# Designing a minibinder for a PemK/MazF family toxin

How can a small protein grip a surface where exposed backbone and polar side chains lie beside prolines and other nonpolar residues? Burying the nonpolar groups pays, but polar groups that lose their water need new partners.

The target is a type II toxin-antitoxin system PemK/MazF family toxin from Paenibacillaceae: MRFGIMYSQGDILLIPFPYSDMSTTKQRPVLVLSNTTYNRSQSDLVVAAITSNLINKTYSIQITTDDLDEGQLRATSAVRADKIYTFSNQIVIKKFGHLKTPFFSEVKQQLMHLLNE

The 67-residue binder starts as: DYEVEMTTEELANQVIRVYRNAPHLFSKKAKRLLKELLKTKDQKLKKKLAVQIIARLIFPEEFPGDN

A model of the two together, with the target as the first chain:
């Protein structure tokens, strides 16, 4: 049953992401930020964008396949702690990875830097 | 890679899957768009409809008049 699908903090998911001009939709990787208690009790996920565009990305953490304990990345990528979205867990195409705890902690630190004065 | 454009069939299948599993996520407007998506044989129109539906599923706040 789809209602029982559970994603965990640190999961890397693939979602459809429409471009602002509505010309097309791309599959885009995202990192689950929301904790397991939230994910179990809510139909939404809180996520950060992942991009292969590494130029001038403040509040970002670079990651490679070695930084995952599940799955693979096809290229060095960046987790954008300043690009946060919420959306229904129903729109997820698939899970394809999970970020190792030390690297997830770096993402949290970047988010805290963004929030702190 | 994962940041590649989705095909018309991938988009349509995604929309249909979400409606089957979670019809409550569809506004009145999104349901009308889905009806047209299911009727059309025009692949360009099908893609445009699917993109409009997906945008409404991900960013519902951008479409406040849909219901």
């Amino acid at each position: 049953m789809r209602f029982g699908i559970m994603y965990s903090q640190g999961d890397i998911l693939l979602i459809p992401f429409p471009y602002s001009d509505m010309s097309t939709t791309k599959q885009r990787p995202v990192l689950v930020l929301s904790n397991t208690t939230y994910n179990r009790s809510q139909s939404d996920l809180v996520v950060a964008a992942i991009t292969s565009n590494l130029i001038n990305k403040t509040y970002s953490i670079q990651i490679t396949t070695d930084d995952l304990d599940e799955g693979q990345l096809r290229a060095t990528s960046a987790v954008r702690a300043d690009k946060i979205y919420t959306f229904s867990n129903q729109i997820v195409i698939k899970k394809f990875g999970h970020l190792k705890t030390p690297f997830f902690s770096e993402v949290k630190q970047q988010l805290m830097h963004l929030l702190n004065e | 890679d994962y940041e590649v454009e989705m095909t018309t069939e991938e988009l349509a299948n995604q929309v249909i899957r979400v409606y089957r599993n979670a019809p409550h996520l569809f506004s009145k407007k999104a349901k009308r768009l889905l009806k047209e998506l299911l009727k059309t044989k025009d692949q360009k129109l099908k893609k445009k409809l699917a993109v409009q539906i997906i945008a409404r599923l991900i960013f519902p706040e951008e479409f406040p008049g849909d219901n």

All structures and binding effects here are computed, not measured. Each variant is built on the best design so far and compared with it. Mutations always refer to the binder.

## Glutamate 3 to aspartate, valine 4 to arginine

What follows from changing the binder's strand? This pair is expected to enhance affinity and is carried forward. Both positions keep their backbone hydrogen bonds to target Gln27. Arg4 adds another, and binder Tyr2 gains one to target Arg74's backbone. These may help, but neither mutation is isolated.

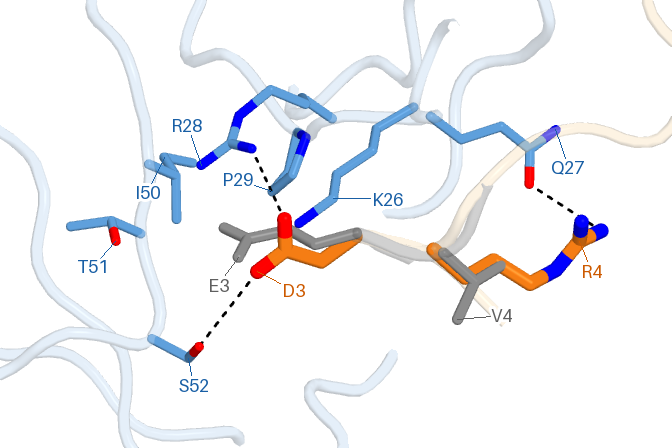
Glutamate 3 to aspartate and valine 4 to arginine near target Gln27, with old side chains gray, new ones orange and target residues blue. Each close-up shows one of several predicted models, with close polar atoms joined by dashes; the text counts only contacts that most of the models share.

## Lysine 47 to isoleucine, arginine 56 to tyrosine

Can helix 3 spare these charges? The variant scores far below the best design so far. Neither position has much target contact before or after, but binder Asp1 loses its salt bridge to target Arg74, and binder Glu5 its hydrogen bond to target Thr24. The cost may be indirect.

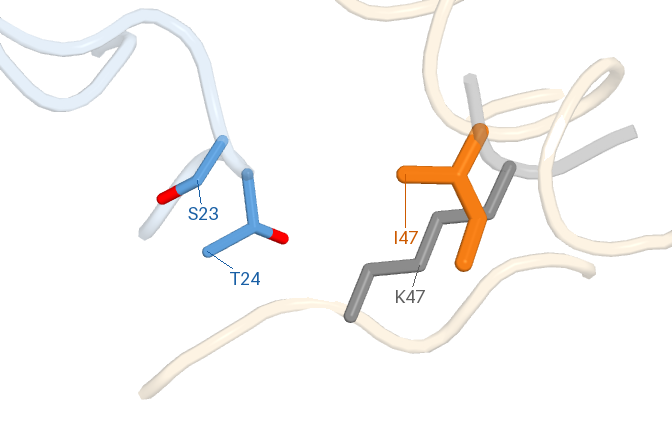
Lysine 47 to isoleucine near target Ser23 and Thr24.

## Tyrosine 2 to isoleucine, methionine 6 to phenylalanine, valine 18 to glutamine

How does this trio fare? It is computed to be strongly unfavorable, and its placement is too uncertain to interpret. Previously, Tyr2 lay against target Leu14, Pro29 and Phe96, Met6 against target Pro16 and Ile93, and Val18 against target Ile91. Any of these nonpolar fits could be disturbed.

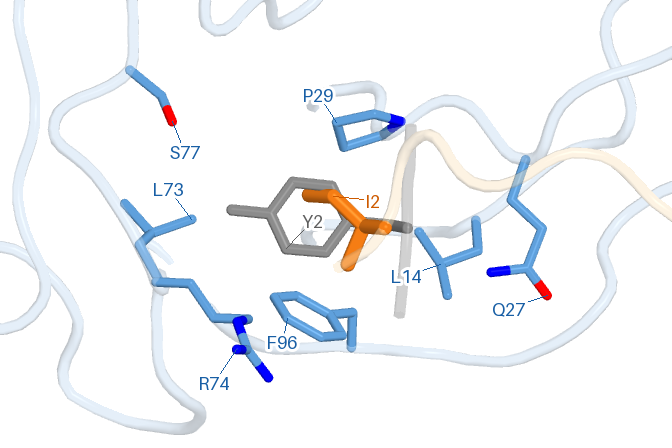
Tyrosine 2 to isoleucine near target Leu14, Pro29 and Phe96.

## Arginine 56 to phenylalanine, phenylalanine 63 to serine

What about changing helix 3 and the tail together? The variant underperforms in silico. Position 56 stays clear of the target, while Ser63 gives up a faint touch on target Met22. Binder Ile58 also leaves target Pro16, though the contacts offer no clear cause.

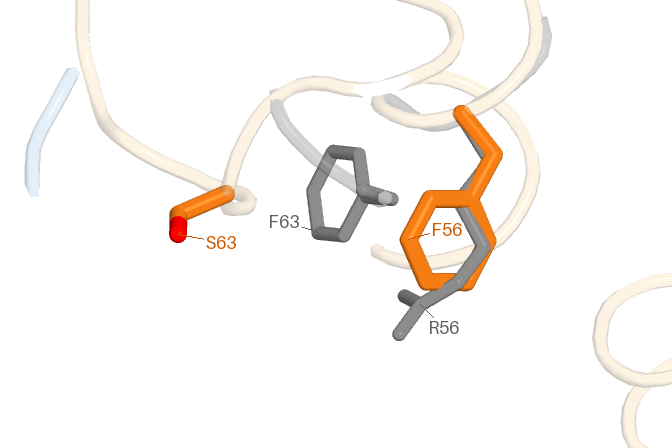
Arginine 56 to phenylalanine and phenylalanine 63 to serine, with the old binder overlaid on the new pose and no target residue close enough to draw.

## Alanine 55 to methionine

Does a longer side chain suit this helix 3 position? It is expected to reduce affinity. Methionine meets the same target residues as alanine, Pro18 and Met22, suggesting that the extra bulk crowds an already filled space.

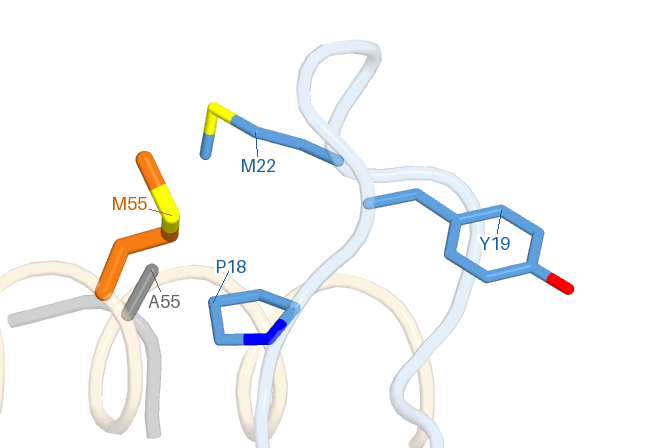
Alanine 55 to methionine beside target Pro18 and Met22.

## Glutamine 14 to histidine

What does a polar ring do in helix 1? It is predicted to stabilize the complex and is retained. Histidine preserves glutamine's hydrogen bond to target Ile91's backbone and adds packing against target Ile91 and Ile93. The ring apparently serves both polar and nonpolar neighbors.

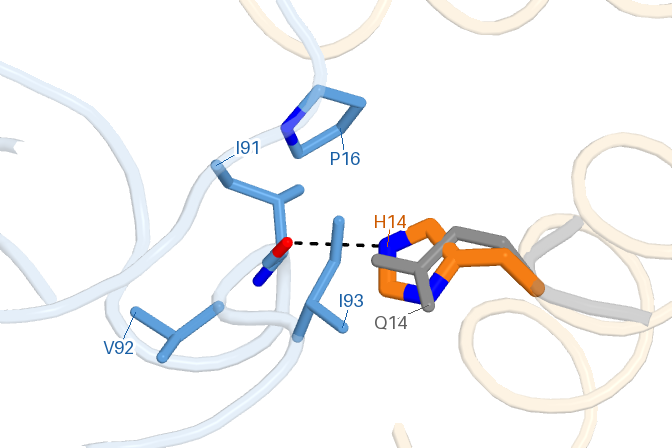
Glutamine 14 to histidine beside target Ile91 and Ile93.

## Tyrosine 2 to methionine

Must this loop residue be aromatic? The variant scores about level, so tyrosine stays. Methionine covers the same target patch of Leu14, Pro29, Leu73 and Phe96, trading a hydrogen bond with target Arg74 for one with Gln27. Nonpolar coverage seems more important than the ring.

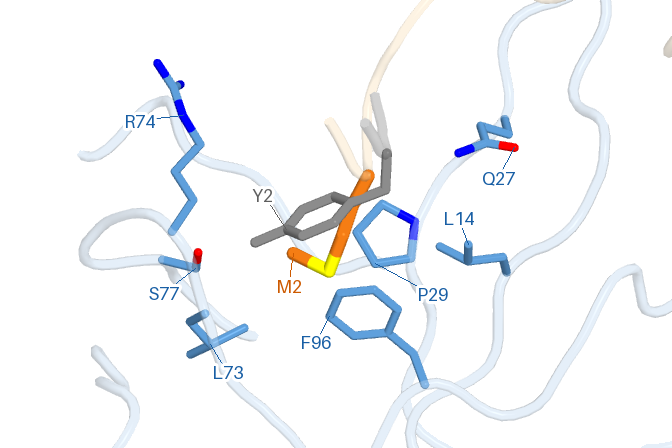
Tyrosine 2 to methionine near target Leu14, Pro29, Leu73 and Phe96.

## Arginine 4 to histidine, histidine 14 to glutamine, alanine 55 to valine

How do these combine? They are predicted to destabilize the complex substantially. His4 keeps the backbone pairing with target Gln27, and Val55 keeps alanine's partners. Gln14 surrenders the packing on target Ile91 and Ile93, which plausibly explains part of the loss.

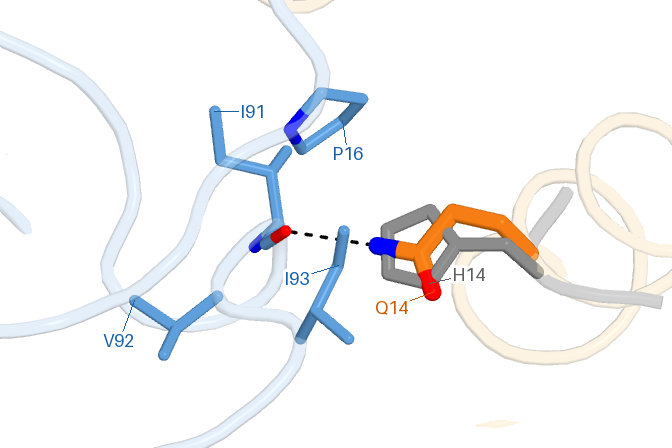
Histidine 14 to glutamine beside target Ile91 and Ile93.

## Alanine 55 to proline

Can helix 3 accommodate proline here? Predicted affinity is essentially unchanged, and alanine remains. Proline often disrupts helices, yet it still rests on target Pro18 and Met22. Its compactness may explain why it is tolerated where methionine is not.

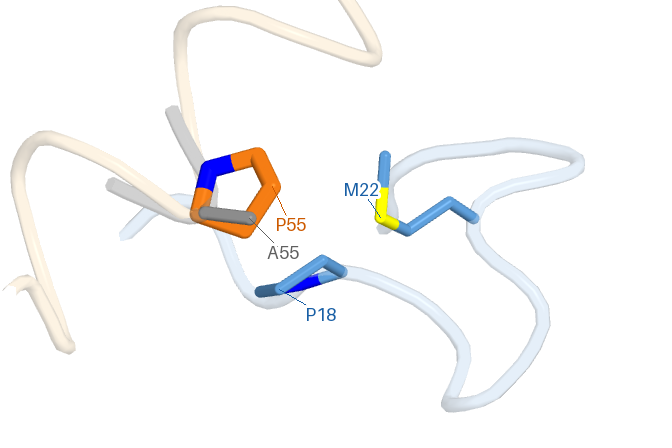
Alanine 55 to proline beside target Pro18 and Met22.

## Arginine 4 to serine, alanine 22 to glutamate, alanine 55 to phenylalanine

What is their joint effect? The variant underperforms badly in silico. Ser4 still pairs with target Gln27, and Glu22 still touches target Gln90. Phe55 keeps alanine's partners, but binder Phe59 loses target Pro18. Crowding at 55 is a plausible, unisolated cause.

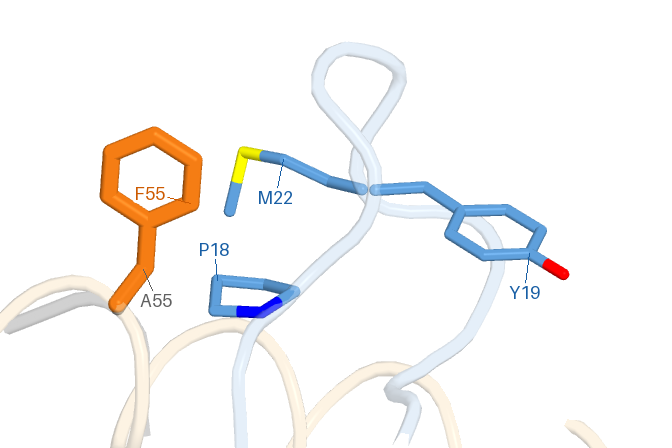
Alanine 55 to phenylalanine near target Pro18, Tyr19 and Met22.

## Asparagine 21 to lysine, leucine 37 to isoleucine, isoleucine 54 to asparagine

What happens with a mutation in each helix? The variant outperforms in silico, and all three are adopted. Position 21 still only grazes target Gln90, and 37 stays off the interface. Asn54 keeps isoleucine's packing on target Pro16 and adds a hydrogen bond to its backbone, making it the likeliest contributor.

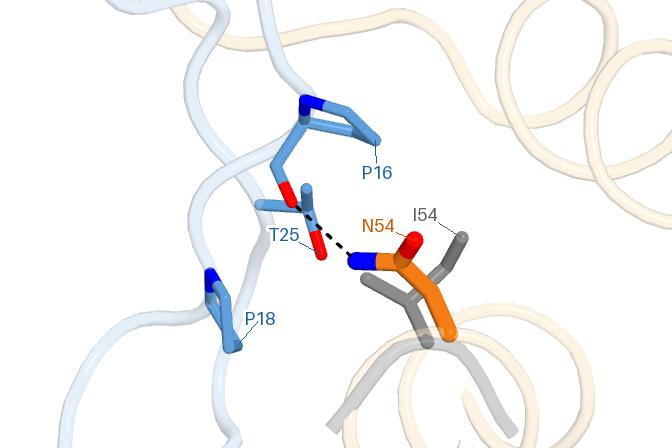
Isoleucine 54 to asparagine near target Pro16, Pro18 and Thr25.

## Lysine 47 to leucine, asparagine 54 to histidine

Does helix 3 accept this pair? It is computed to be unfavorable. His54 retains the hydrogen bond to target Pro16 and reaches target Ile91, but Leu47 only brushes target Thr24, where lysine packed. Binder Glu5 also loses its hydrogen bond there. Either mutation could be responsible.

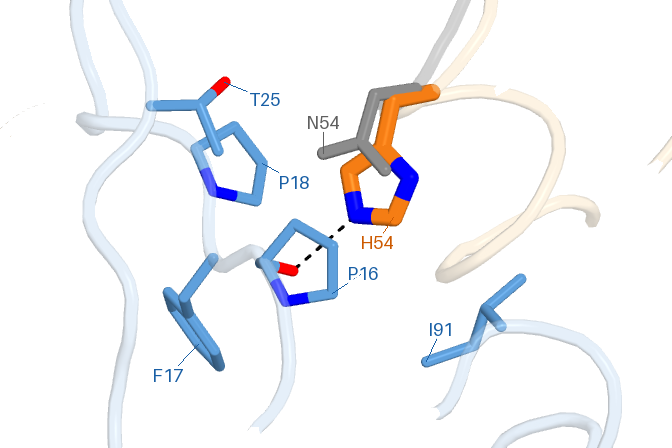
Asparagine 54 to histidine near target Pro16 and Ile91.

## Asparagine 54 to leucine

What if position 54 turns nonpolar again? The mutation is expected to reduce affinity sharply. Leucine touches target Pro16 but cannot hydrogen-bond to its backbone, and binder His14 loses contact with that proline. This supports a role for asparagine's amide, although leucine's shape may also matter.

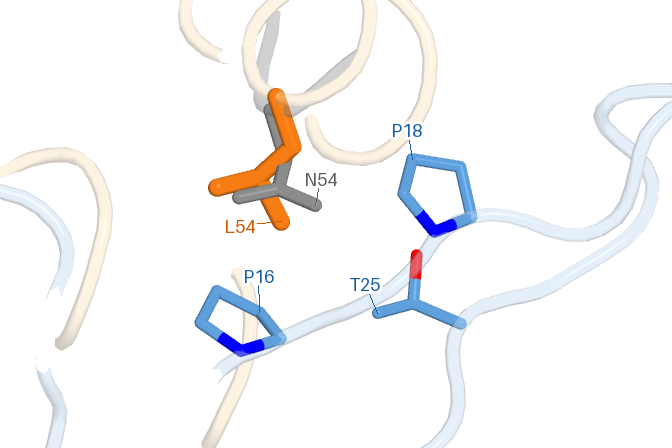
Asparagine 54 to leucine near target Pro16 and Pro18.

## Aspartate 3 to tyrosine, arginine 4 to phenylalanine

How does an aromatic strand compare? It scores below the best design so far. Tyr3 reaches target Pro29, Thr51, Ser52 and Ser77, and Phe4 lies on target Arg74. These gains apparently fail to repay the losses, which include Asp3's salt bridge to target Lys26.

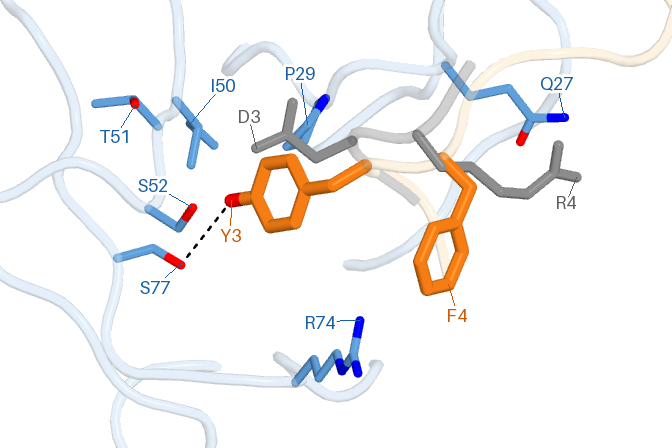
Aspartate 3 to tyrosine and arginine 4 to phenylalanine near target Pro29, Ser52 and Arg74.

## Aspartate 3 to lysine, arginine 4 to tryptophan

And a charge reversal beside a large ring? Together they are predicted to destabilize the complex greatly. Trp4 adds packing on target Leu14, Gln27 and Arg74, but Lys3 hardly meets the target. It forfeits the salt bridge and may be repelled by target Lys26.

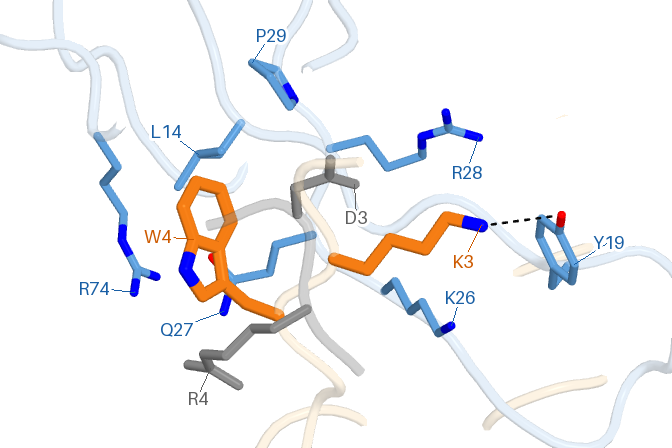
Aspartate 3 to lysine and arginine 4 to tryptophan near target Lys26, Gln27 and Arg74.

## Histidine 14 to phenylalanine

Will a nonpolar ring serve here? It underperforms in silico. Phenylalanine keeps the packing on target Pro16, Ile91 and Ile93 but loses the hydrogen bond to Ile91's backbone. Considered alongside glutamine, this suggests that the position needs both features.

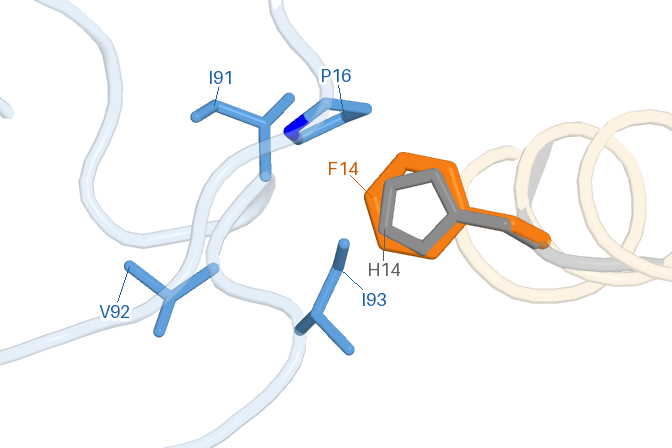
Histidine 14 to phenylalanine near target Pro16, Ile91 and Ile93.

## Methionine 6 to serine, phenylalanine 59 to tyrosine

What do hydroxyls bring to these loops? The pair is computed to be highly unfavorable. Ser6 keeps the backbone bond to target Thr25 and hydrogen-bonds to target Gln27, but abandons methionine's packing on target Pro16 and Ile93. Tyr59 loses target Tyr85. Reduced nonpolar burial probably contributes.

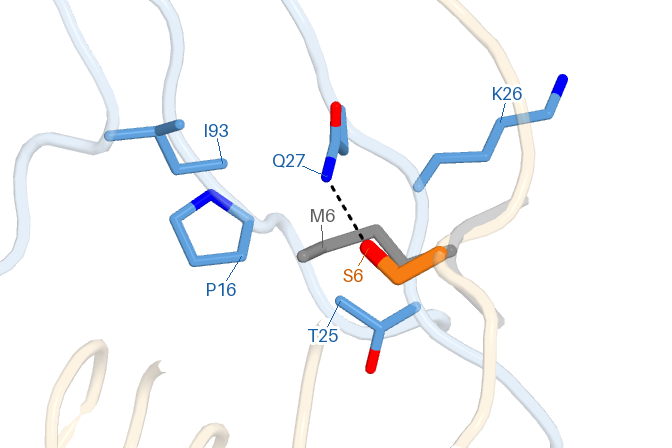
Methionine 6 to serine near target Pro16, Gln27 and Ile93.

## Isoleucine 58 to tyrosine, phenylalanine 59 to tyrosine

How do tyrosines fare where helix 3 ends? The variant scores far below the best design so far. Tyr58 gains target Ile15 and Phe17 but loses Pro16, while Tyr59 keeps only target Pro18, losing Phe17 and Tyr85. The enlarged side chains may compete for space.

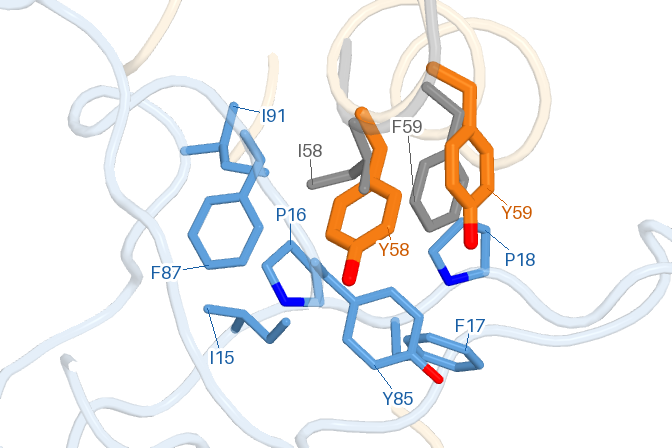
Isoleucine 58 to tyrosine and phenylalanine 59 to tyrosine near target Phe17, Pro18 and Tyr85.

## What this target wants

The best design overall carries Asp3, Arg4, His14, Lys21, Ile37 and Asn54. It scores far above the start, with a confidently predicted interface.

Its sequence is: DYDREMTTEELANHVIRVYRKAPHLFSKKAKRLLKEILKTKDQKLKKKLAVQINARLIFPEEFPGDN

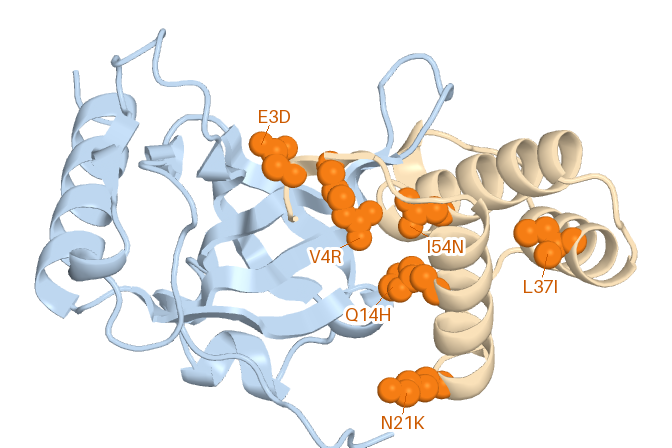
The final complex, with the target pale blue, the binder pale orange and side chains that differ from the start as orange spheres.

The predictions favor polar side chains that both pack and hydrogen-bond to the target's backbone: binder His14 at target Ile91, and binder Asn54 at target Pro16. They also favor a strand paired with target Thr25 and Gln27, with an acidic binder residue 3 facing target Lys26.

Nonpolar packing supplies much of the rest. Binder position 2 takes tyrosine or methionine against target Leu14, Pro29 and Phe96, and position 55 takes compact alanine or proline against target Pro18 and Met22. Binder Met6, Ile58 and Phe59, around target Pro16 to Pro18, seem worth keeping, though they were only changed in combinations.

The predictions disfavor purely nonpolar side chains at binder positions 14 and 54, bulk at 55, and aromatic replacements in the strand that come with the loss of Asp3. Additional contacts alone do not guarantee a better design.